# Designing a Minibinder Against Pyridoxamine 5'-Phosphate Oxidase

The target is pyridoxamine 5'-phosphate oxidase from *Patulibacter*, possibly a single domain of it, and the binder is a 74-residue minibinder.

Target sequence: MSTSLDGRPAELLTGVNFATVVTQDPDGRPHASVAWVHTDGTSVLLNSAEGRRWPRQLRDRGEALVVVRSEENPYEYVEIRARLVEDTHEGAREQIDELSHKYLGKDYPFLQPGEQRIRFGLAPTEVAHRGG

Starting design, the first current lead: MDLMLRAARVLLRLATLPDEGLEEAVEEFEANPSSFDPSSPDGAVVQVKAAFRNPRPDVEFDVDVDLMERRLAS

Structure prediction before any mutation:
Amino acid sequence: MSTSLDGRPAELLTGVNFATVVTQDPDGRPHASVAWVHTDGTSVLLNSAEGRRWPRQLRDRGEALVVVRSEENPYEYVEIRARLVEDTHEGAREQIDELSHKYLGKDYPFLQPGEQRIRFGLAPTEVAHRGG
Amino acid sequence: MDLMLRAARVLLRLATLPDEGLEEAVEEFEANPSSFDPSSPDGAVVQVKAAFRNPRPDVEFDVDVDLMERRLAS
């Protein structure tokens, strides 16, 4: 089983499709965020900010489920189980601007004063493509 | 099916349902998210629809899978 993101899963992550990032609290209860996503072919690339729940839960567990649904066909999606492998502020502001260009066509317009962005890389452990 | 998969799938299905009767509630949530009470089934659905309609990195929520699956079935 390949853990590389290629083929249709890679197309969904590189396209203008939204990720559902599912993390868990200490009791295992799921928490969700709808996020911008990308890939370099090896990792799922996400961005967040310090002080939010899903980055804390991702850090605590070291894993998340990332589901990306096709905006062209809402019954097609990819389910990606992934482990946290990169967690840094370095390049995080640049990354959110790059994501913003993909989704909005401009630099990220919602940065708050004092906000510290986080760049996450997640390595897939399972990739499943579903289609209807 | 594990709980994380159930959570993701129920959210995608709720996001796909027609907004019928909830259009104004979704608009109210988008304008003032901090006034939102997700404890009711309709409140939970409104939160999900708003998140998928205009995704923003600041919108996140707990997933009561049983509640949402029941709402989906009704």

Nothing here has been tried at the bench: the structures and the binding outcomes alike are computed predictions.

## The binder's strand: F61 and E60

The first variant carried one substitution, F61→Q, in the binder's first strand. It was a poorer predicted binder than the starting design, which remained the current lead. F61 had paired backbone to backbone with the target's A32, made a second backbone hydrogen bond to H31, and rested its side chain against A32. Q61 kept none of these, coming only loosely near A32, S33 and V34. Farther away, the binder's D58 lost its salt bridge with the target's R52. A likely reason is that polar glutamine suited the apolar A32 less well than phenylalanine did.

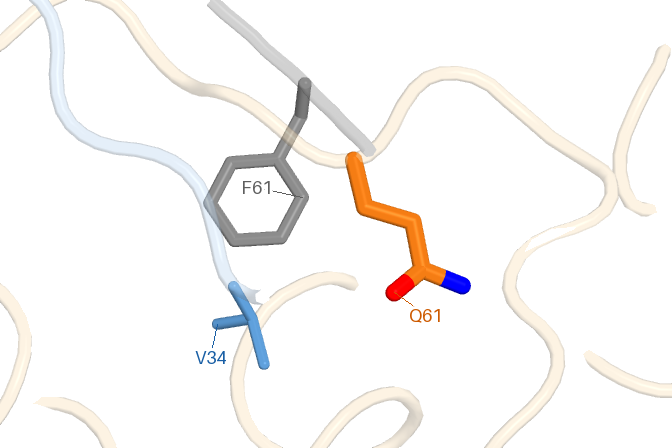
Close-up of F61→Q, with the old binder laid onto the new pose: the old side chain is gray, the new one orange and the target's V34 blue. The close-ups each come from a single predicted structure, whose polar contacts are dashed; the discussion ignores those that don't recur across predictions.

The next variant paired A15→R, in helix 1, with E60→D, in the strand. The model ranked it about level with the current lead, which stayed in place. A15 had merely neared the target's R69; R15 formed a salt bridge with E71 and a hydrogen bond to the backbone of F18, though it also lay against the like-charged R69. E60 had bonded to H31 and to the backbone of R53 and W54. D60 kept the H31 bond but lost both backbone bonds, perhaps because aspartate is shorter. The new contacts of R15 may have offset that loss, but the pair cannot be separated.

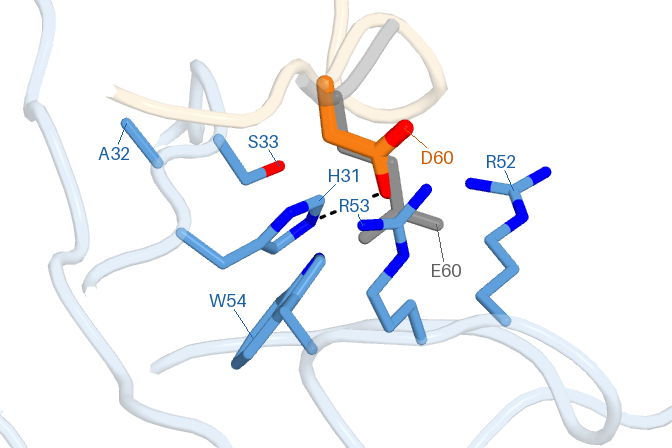
Close-up of E60→D, with the target's H31, A32, S33, R52, R53 and W54.

## The loops on either side of the strand

R56→L and V63→I came next, one in the loop before the strand and one in the loop after it. The modelled interaction got weaker, and the starting design was kept. R56 had only skirted the target's V34, and L56 did little more, nearing V34 and F110. V63 had paired its backbone with P30 and lain against P30 and A32; I63 kept the pairing and the A32 contact but lost its side-chain contact with P30. The extra bulk of isoleucine may have fitted less well there, although R56→L could also have contributed.

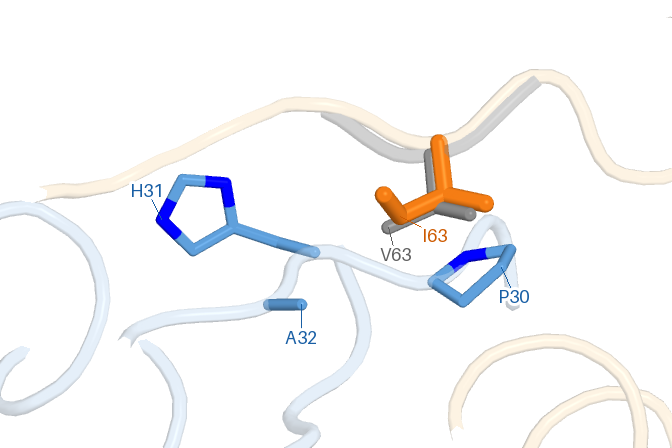
Close-up of V63→I, with the target's P30, H31 and A32.

Three substitutions made up the following variant: L17→E in the loop after helix 1, F52→L in helix 3 and V59→A in the loop before the strand. It ranked higher than the starting design and became the current lead. Residue 17 had no steady contact with the target before or after. F52 had rested on V34, whereas L52 only came near T20. A59 kept the backbone hydrogen bond that V59 had made to S33, and added backbone pairing and side-chain contact with V34. Alanine's small size may have let the loop settle closer, but the gain belongs to the three changes together.

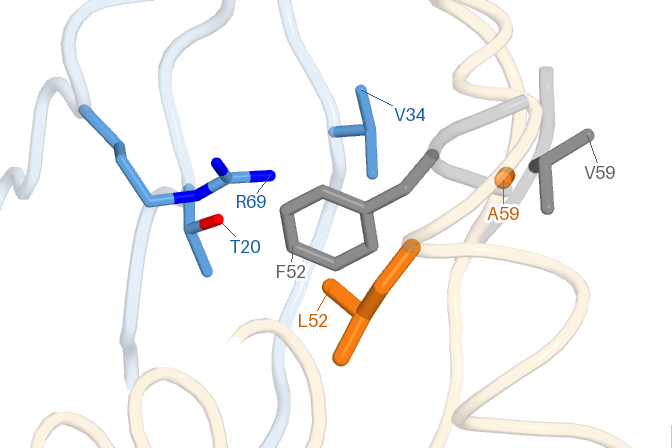
Close-up of V59→A and F52→L, with the target's T20, V34 and R69.

A8→E in helix 1 was then combined with R56→G and A59→L in the loop. This variant was far less likely to bind, by the model, so the current lead stood. A8 had touched the target's L65. E8 reached L65, V67 and E79, which placed two negative charges close together. G56, like R56, only approached V34. L59 still paired with V34 but gave up the backbone bond to S33. Repulsion between E8 and E79 probably hurt, though the other two changes may share the blame.

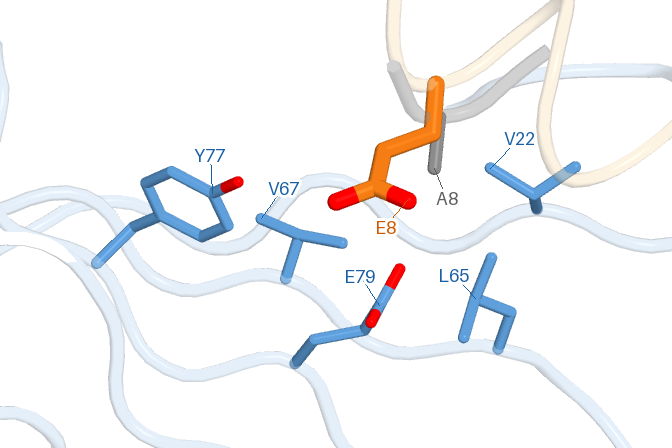
Close-up of A8→E, with the target's V22, L65, V67, Y77 and E79.

## The strand's acidic side chains: E60 and D62

E60→Y was tested alone. The modelled interaction became much weaker, and the substitution was dropped. In the current lead, E60 hydrogen-bonded to the target's H31 and to the backbone of W54, and lay against both residues. Y60 touched S33 and R53 instead, with no hydrogen bond. Two neighboring backbone bonds also disappeared, from A59 to S33 and from F61 to H31. Tyrosine is bulkier than glutamate and carries no negative charge, which probably explains much of the loss.

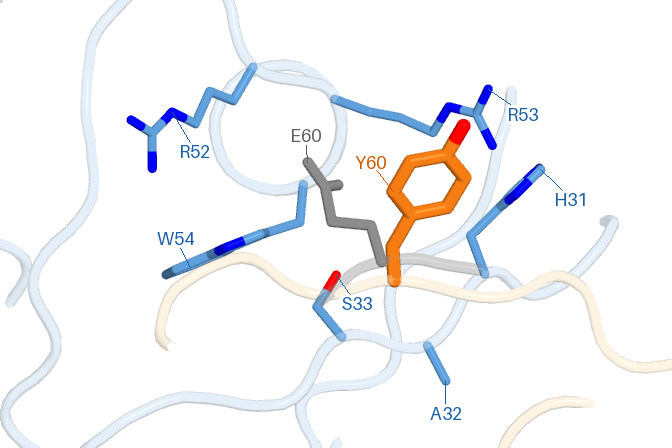
Close-up of E60→Y, with the target's H31, A32, S33, R52, R53 and W54.

Next, P55→Y in the loop was joined by D62→T in the strand. The result ranked far lower, leaving the current lead unchanged. Y55 lay against the target's F18, just as P55 had. D62 had formed a hydrogen bond to H31 and a salt bridge with R53; T62 bonded to both residues, but being neutral it could not keep the salt bridge. E60 meanwhile shifted from H31 toward R53. Loss of the charge at 62 is a plausible cause, although P55→Y was not tested separately.

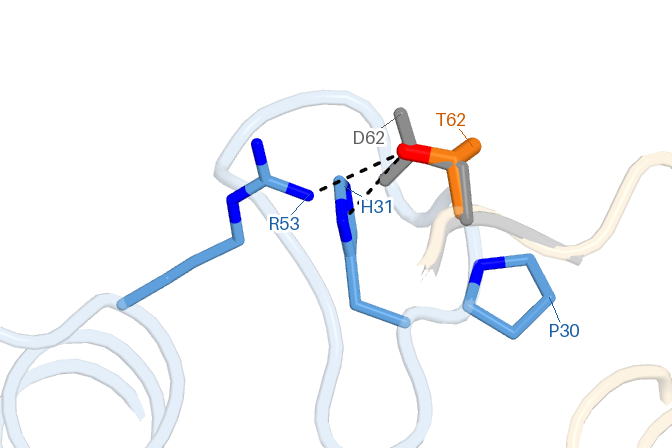
Close-up of D62→T, with the target's P30, H31 and R53.

E60→M returned to the glutamate as a single substitution. It made a much poorer predicted binder, and E60 was retained. M60 lay against the target's R53 but lost every contact with H31 and W54. The strand's surroundings suffered too: F61 lost its backbone bond to H31, and V63 lost both its pairing and its side-chain contact with P30. Methionine is uncharged and makes no strong hydrogen bonds, so it probably could not replace glutamate here.

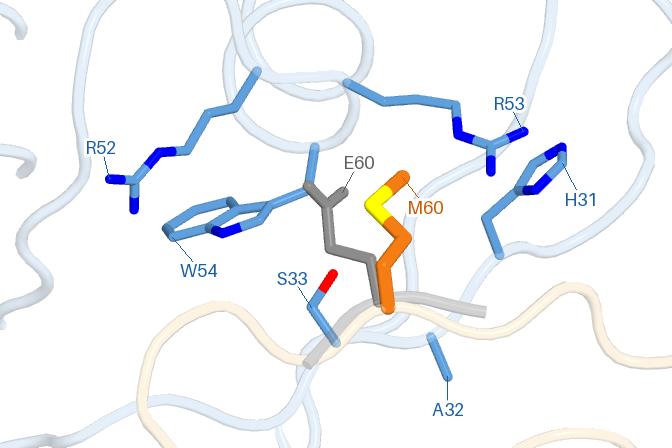
Close-up of E60→M, with the target's H31, A32, S33, R52, R53 and W54.

## Helix 3, the proline loop and the strand

A variant with A51→V in helix 3, P57→G in the loop and F61→L in the strand followed. By the model it was less likely to bind than the current lead, which was kept. V51 gained contact with the target's V34, which A51 had only approached. P57 had lain against W36, while G57 merely came near it. L61 kept its pairing and contact with A32 but lost the backbone bond to H31. A59 also lost its bond to S33 and its contact with V34. Glycine has no side chain to cover W36, which may have mattered, but the three effects cannot be told apart.

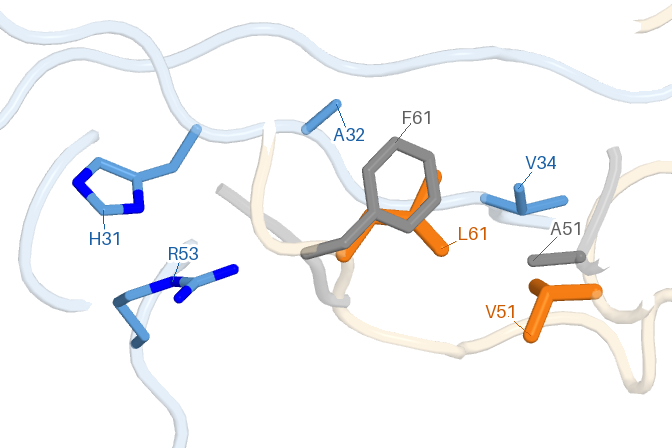
Close-up of F61→L and A51→V, with the target's H31, A32, V34 and R53.

V46→A in helix 3 and R56→D in the loop were tried together. The variant ranked lower, and neither substitution was adopted. Residue 46 had no steady contact with the target in either form, and residue 56 only skirted V34 both times. E60 even gained a hydrogen bond to the backbone of R53, while A59 lost its contact with V34. These contacts do not explain the result. The smaller alanine may have loosened the binder's own packing, but that is only an inference.

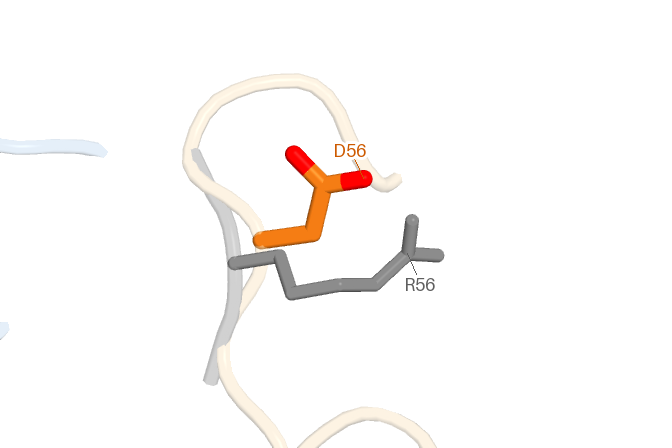
Close-up of R56→D, where no target residue is close enough to be drawn.

Another triple variant combined R56→Q and D58→A, both in the loop, with E60→K in the strand. Its predicted binding was far weaker, so the current lead held. Q56 approached V34 much as R56 had. A58 gained backbone pairing with V34, whereas D58 had only neared V34 and R52. K60 touched S33 but lost the contacts with H31 and W54, and F61 and A59 lost their backbone bonds to H31 and S33. Swapping a negative charge for a positive one near the target's R52 and R53 was probably unfavorable, though the other changes may have added to the damage.

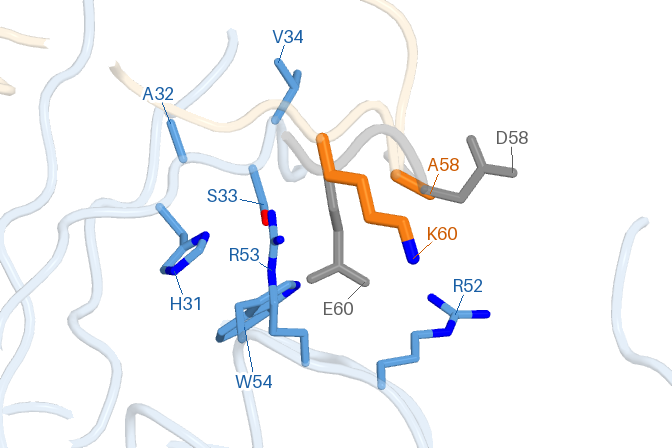
Close-up of E60→K and D58→A, with the target's H31, A32, S33, V34, R52, R53 and W54.

## The turn at P55 and the strand beyond it

P55→G was made on its own. It gave a better predicted binder and became the current lead. P55 had rested against the target's F18; G55 gave up that contact and made a backbone hydrogen bond to W36. E60 also gained contacts with S33 and R53 and a hydrogen bond to the backbone of R53, while keeping its bonds to H31 and W54. Glycine's small size may have let the loop settle in a way that also served the strand.

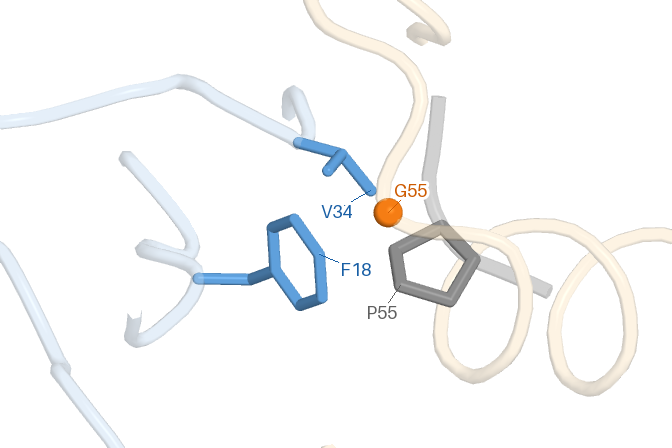
Close-up of P55→G, with the target's F18 and V34.

E60→Q and F61→T then changed two adjacent strand positions. The variant ranked far lower, and the current lead was unchanged. The model could not place this binder reliably, so its new contacts cannot be described. At stake were E60's bonds to H31 and to the backbone of R53 and W54, together with F61's backbone bonds to H31 and A32. Glutamine lacks glutamate's charge and threonine lacks phenylalanine's aromatic bulk; either loss, or both, may have counted.

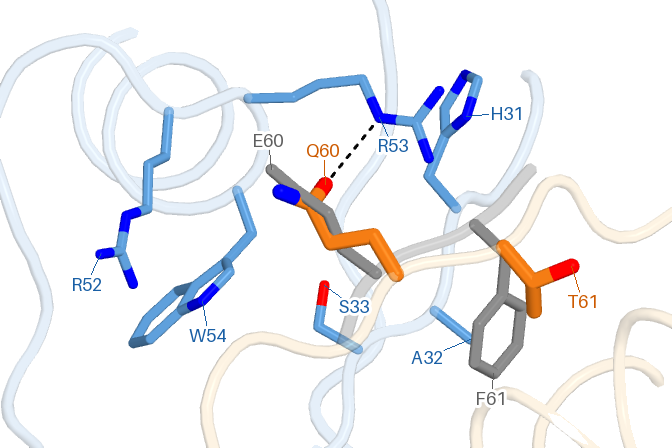
Close-up of E60→Q and F61→T, with the target's H31, A32, S33, R52, R53 and W54.

## Helix 1, helix 3 and the loop

L3→E, near the start of helix 1, was paired with R56→D in the loop. The modelled interaction got stronger, and this variant became the current lead. The contacts do not show why. L3 had rested on the target's P30, while E3 only came near Q24, G28 and P30. R56 had touched F110, and D56 merely approached V34. D58 lost its pairing with V34 and a salt bridge with R117, against one gain, a contact between M4 and E63. The improvement can be credited only to the pair.

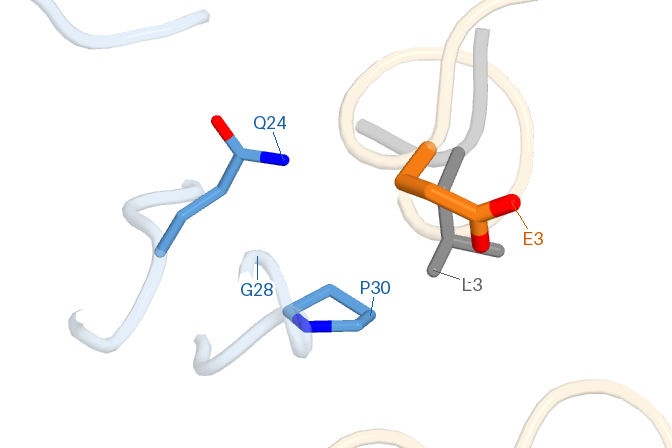
Close-up of L3→E, with the target's Q24, G28 and P30.

V45→A, in helix 3, was another single substitution. It lowered the predicted ranking, and V45 was kept. Neither side chain had a steady contact with the target, so the interface offers no explanation. A smaller side chain may have weakened the packing within the binder itself.

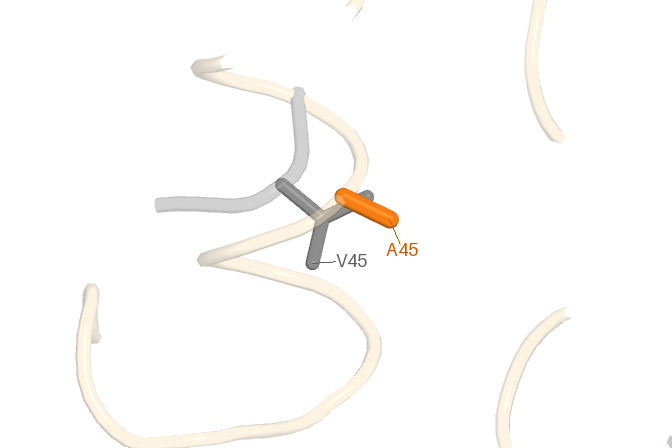
Close-up of V45→A, where no target residue is close enough to be drawn.

With A15→V in helix 1, the prediction was essentially unchanged, and the current lead stayed as it was. V15 lay against the target's R69, which A15 had only neared. In exchange, L12 and T16 lost their contacts with R69, and T16 also left P74. The larger side chain seems to have redistributed contacts rather than added to them.

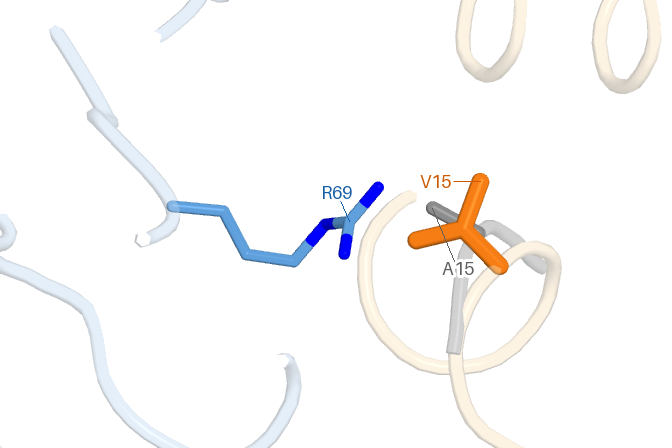
Close-up of A15→V, with the target's R69.

A8→E reappeared, this time with D58→P in the loop. The pair was a far poorer predicted binder and was rejected. Again the model gave no reliable placement, so only the old contacts can be discussed. A8 had sat lightly near the target's V22, L65 and V67, and D58 had formed a salt bridge with R52. A charged side chain probably suited that apolar patch badly, and proline could not have kept the salt bridge; the two effects remain entangled.

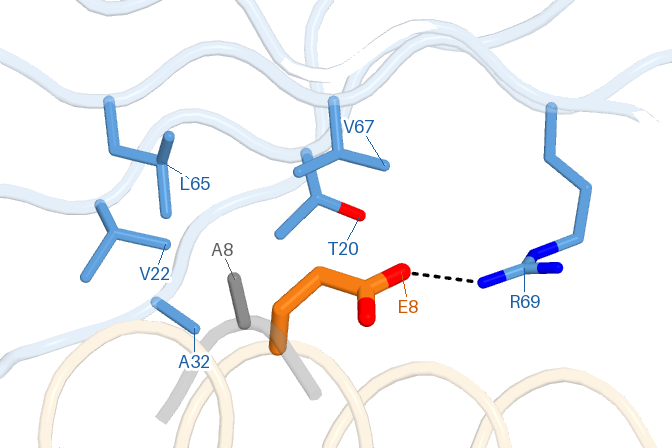
Close-up of A8→E, with the target's T20, V22, A32, L65, V67 and R69.

The next variant held L5→Q and A15→V in helix 1 and V65→L in helix 4. It ranked about the same as the current lead, which was not replaced. Q5 still lay against the target's L65, as L5 had. V15 again touched R69, and the binder's new leucine at 65 reached P30, where V65 had made no steady contact. T16 traded R69 and P74 for Y75. The gains and losses may simply have balanced.

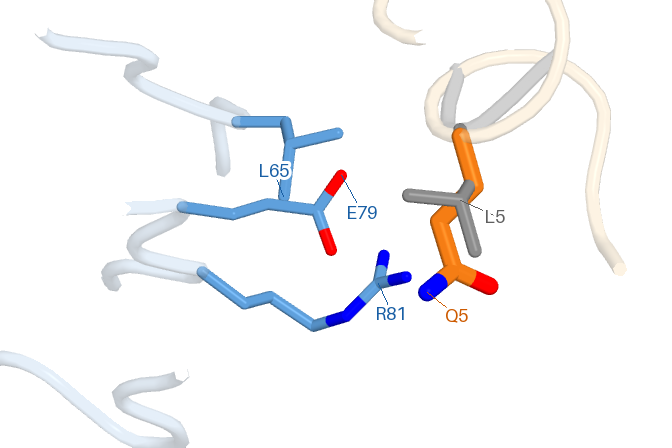
Close-up of L5→Q, with the target's L65, E79 and R81.

L52→F, D56→R and A59→V together restored the starting residues at three positions. The variant was much less likely to bind, by the model, and the current lead survived. F52 regained contact with V34, and R56 touched F110. V59 kept its pairing with V34 but lost the backbone bond to S33, while M4 lost E63 and E60 lost S33. The bulkier valine may have disturbed the loop, but no single reversal can be blamed.

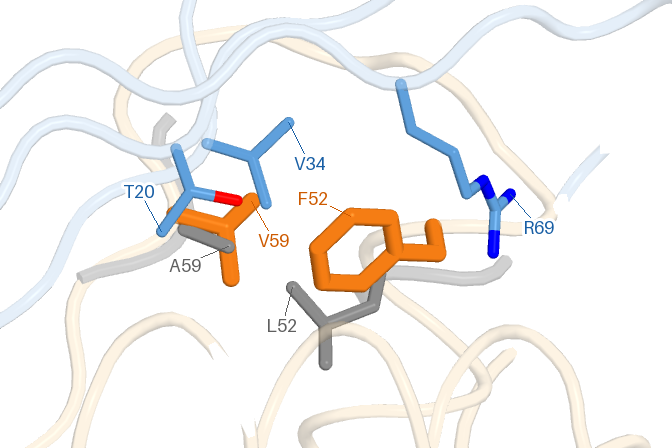
Close-up of A59→V and L52→F, with the target's T20, V34 and R69.

## The best design and what this target wants

The best design was therefore the variant that introduced L3→E and R56→D, which also carried L17→E, F52→L, P55→G and V59→A. It ranked far higher than the starting design.

Final design: MDEMLRAARVLLRLATEPDEGLEEAVEEFEANPSSFDPSSPDGAVVQVKAALRNGDPDAEFDVDVDLMERRLAS

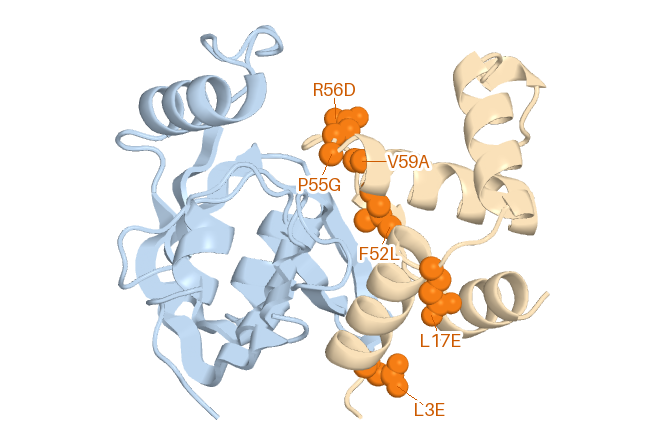
The whole final complex, with the target in pale blue, the binder in pale orange and the side chains that differ from the start as orange spheres.

The predictions most clearly favor an acidic side chain at 60, facing the target's H31, R53 and W54. Tyrosine and methionine each failed badly alone, and lysine and glutamine failed in company. Aspartate came out level, but only alongside A15→R. Position 61 favors phenylalanine beside A32: glutamine was worse alone, and leucine and threonine were in losing combinations. D62 appears valuable for its salt bridge with R53, although its one replacement came with a second change.

In the loop, the predictions favor glycine at 55 and probably a small residue at 59, where alanine was part of a gain and leucine and valine were part of large losses. D58 and P57, facing R52 and W36, are best kept, on less certain evidence. Aspartate at 56 is harder to judge, since it appeared in both a better and a worse pair.

On helix 1, a small, uncharged residue at 8 seems to suit the apolar patch around V22, L65 and V67; glutamate there accompanied two large losses. Position 15 looks tolerant. The valines at 45 and 46 are a reminder to protect residues that never touch the target: V45→A was worse alone, and V46→A was worse in a pair. The main things to avoid, then, are losing the negative charge at 60, crowding the loop at 59 and placing a negative charge near E79.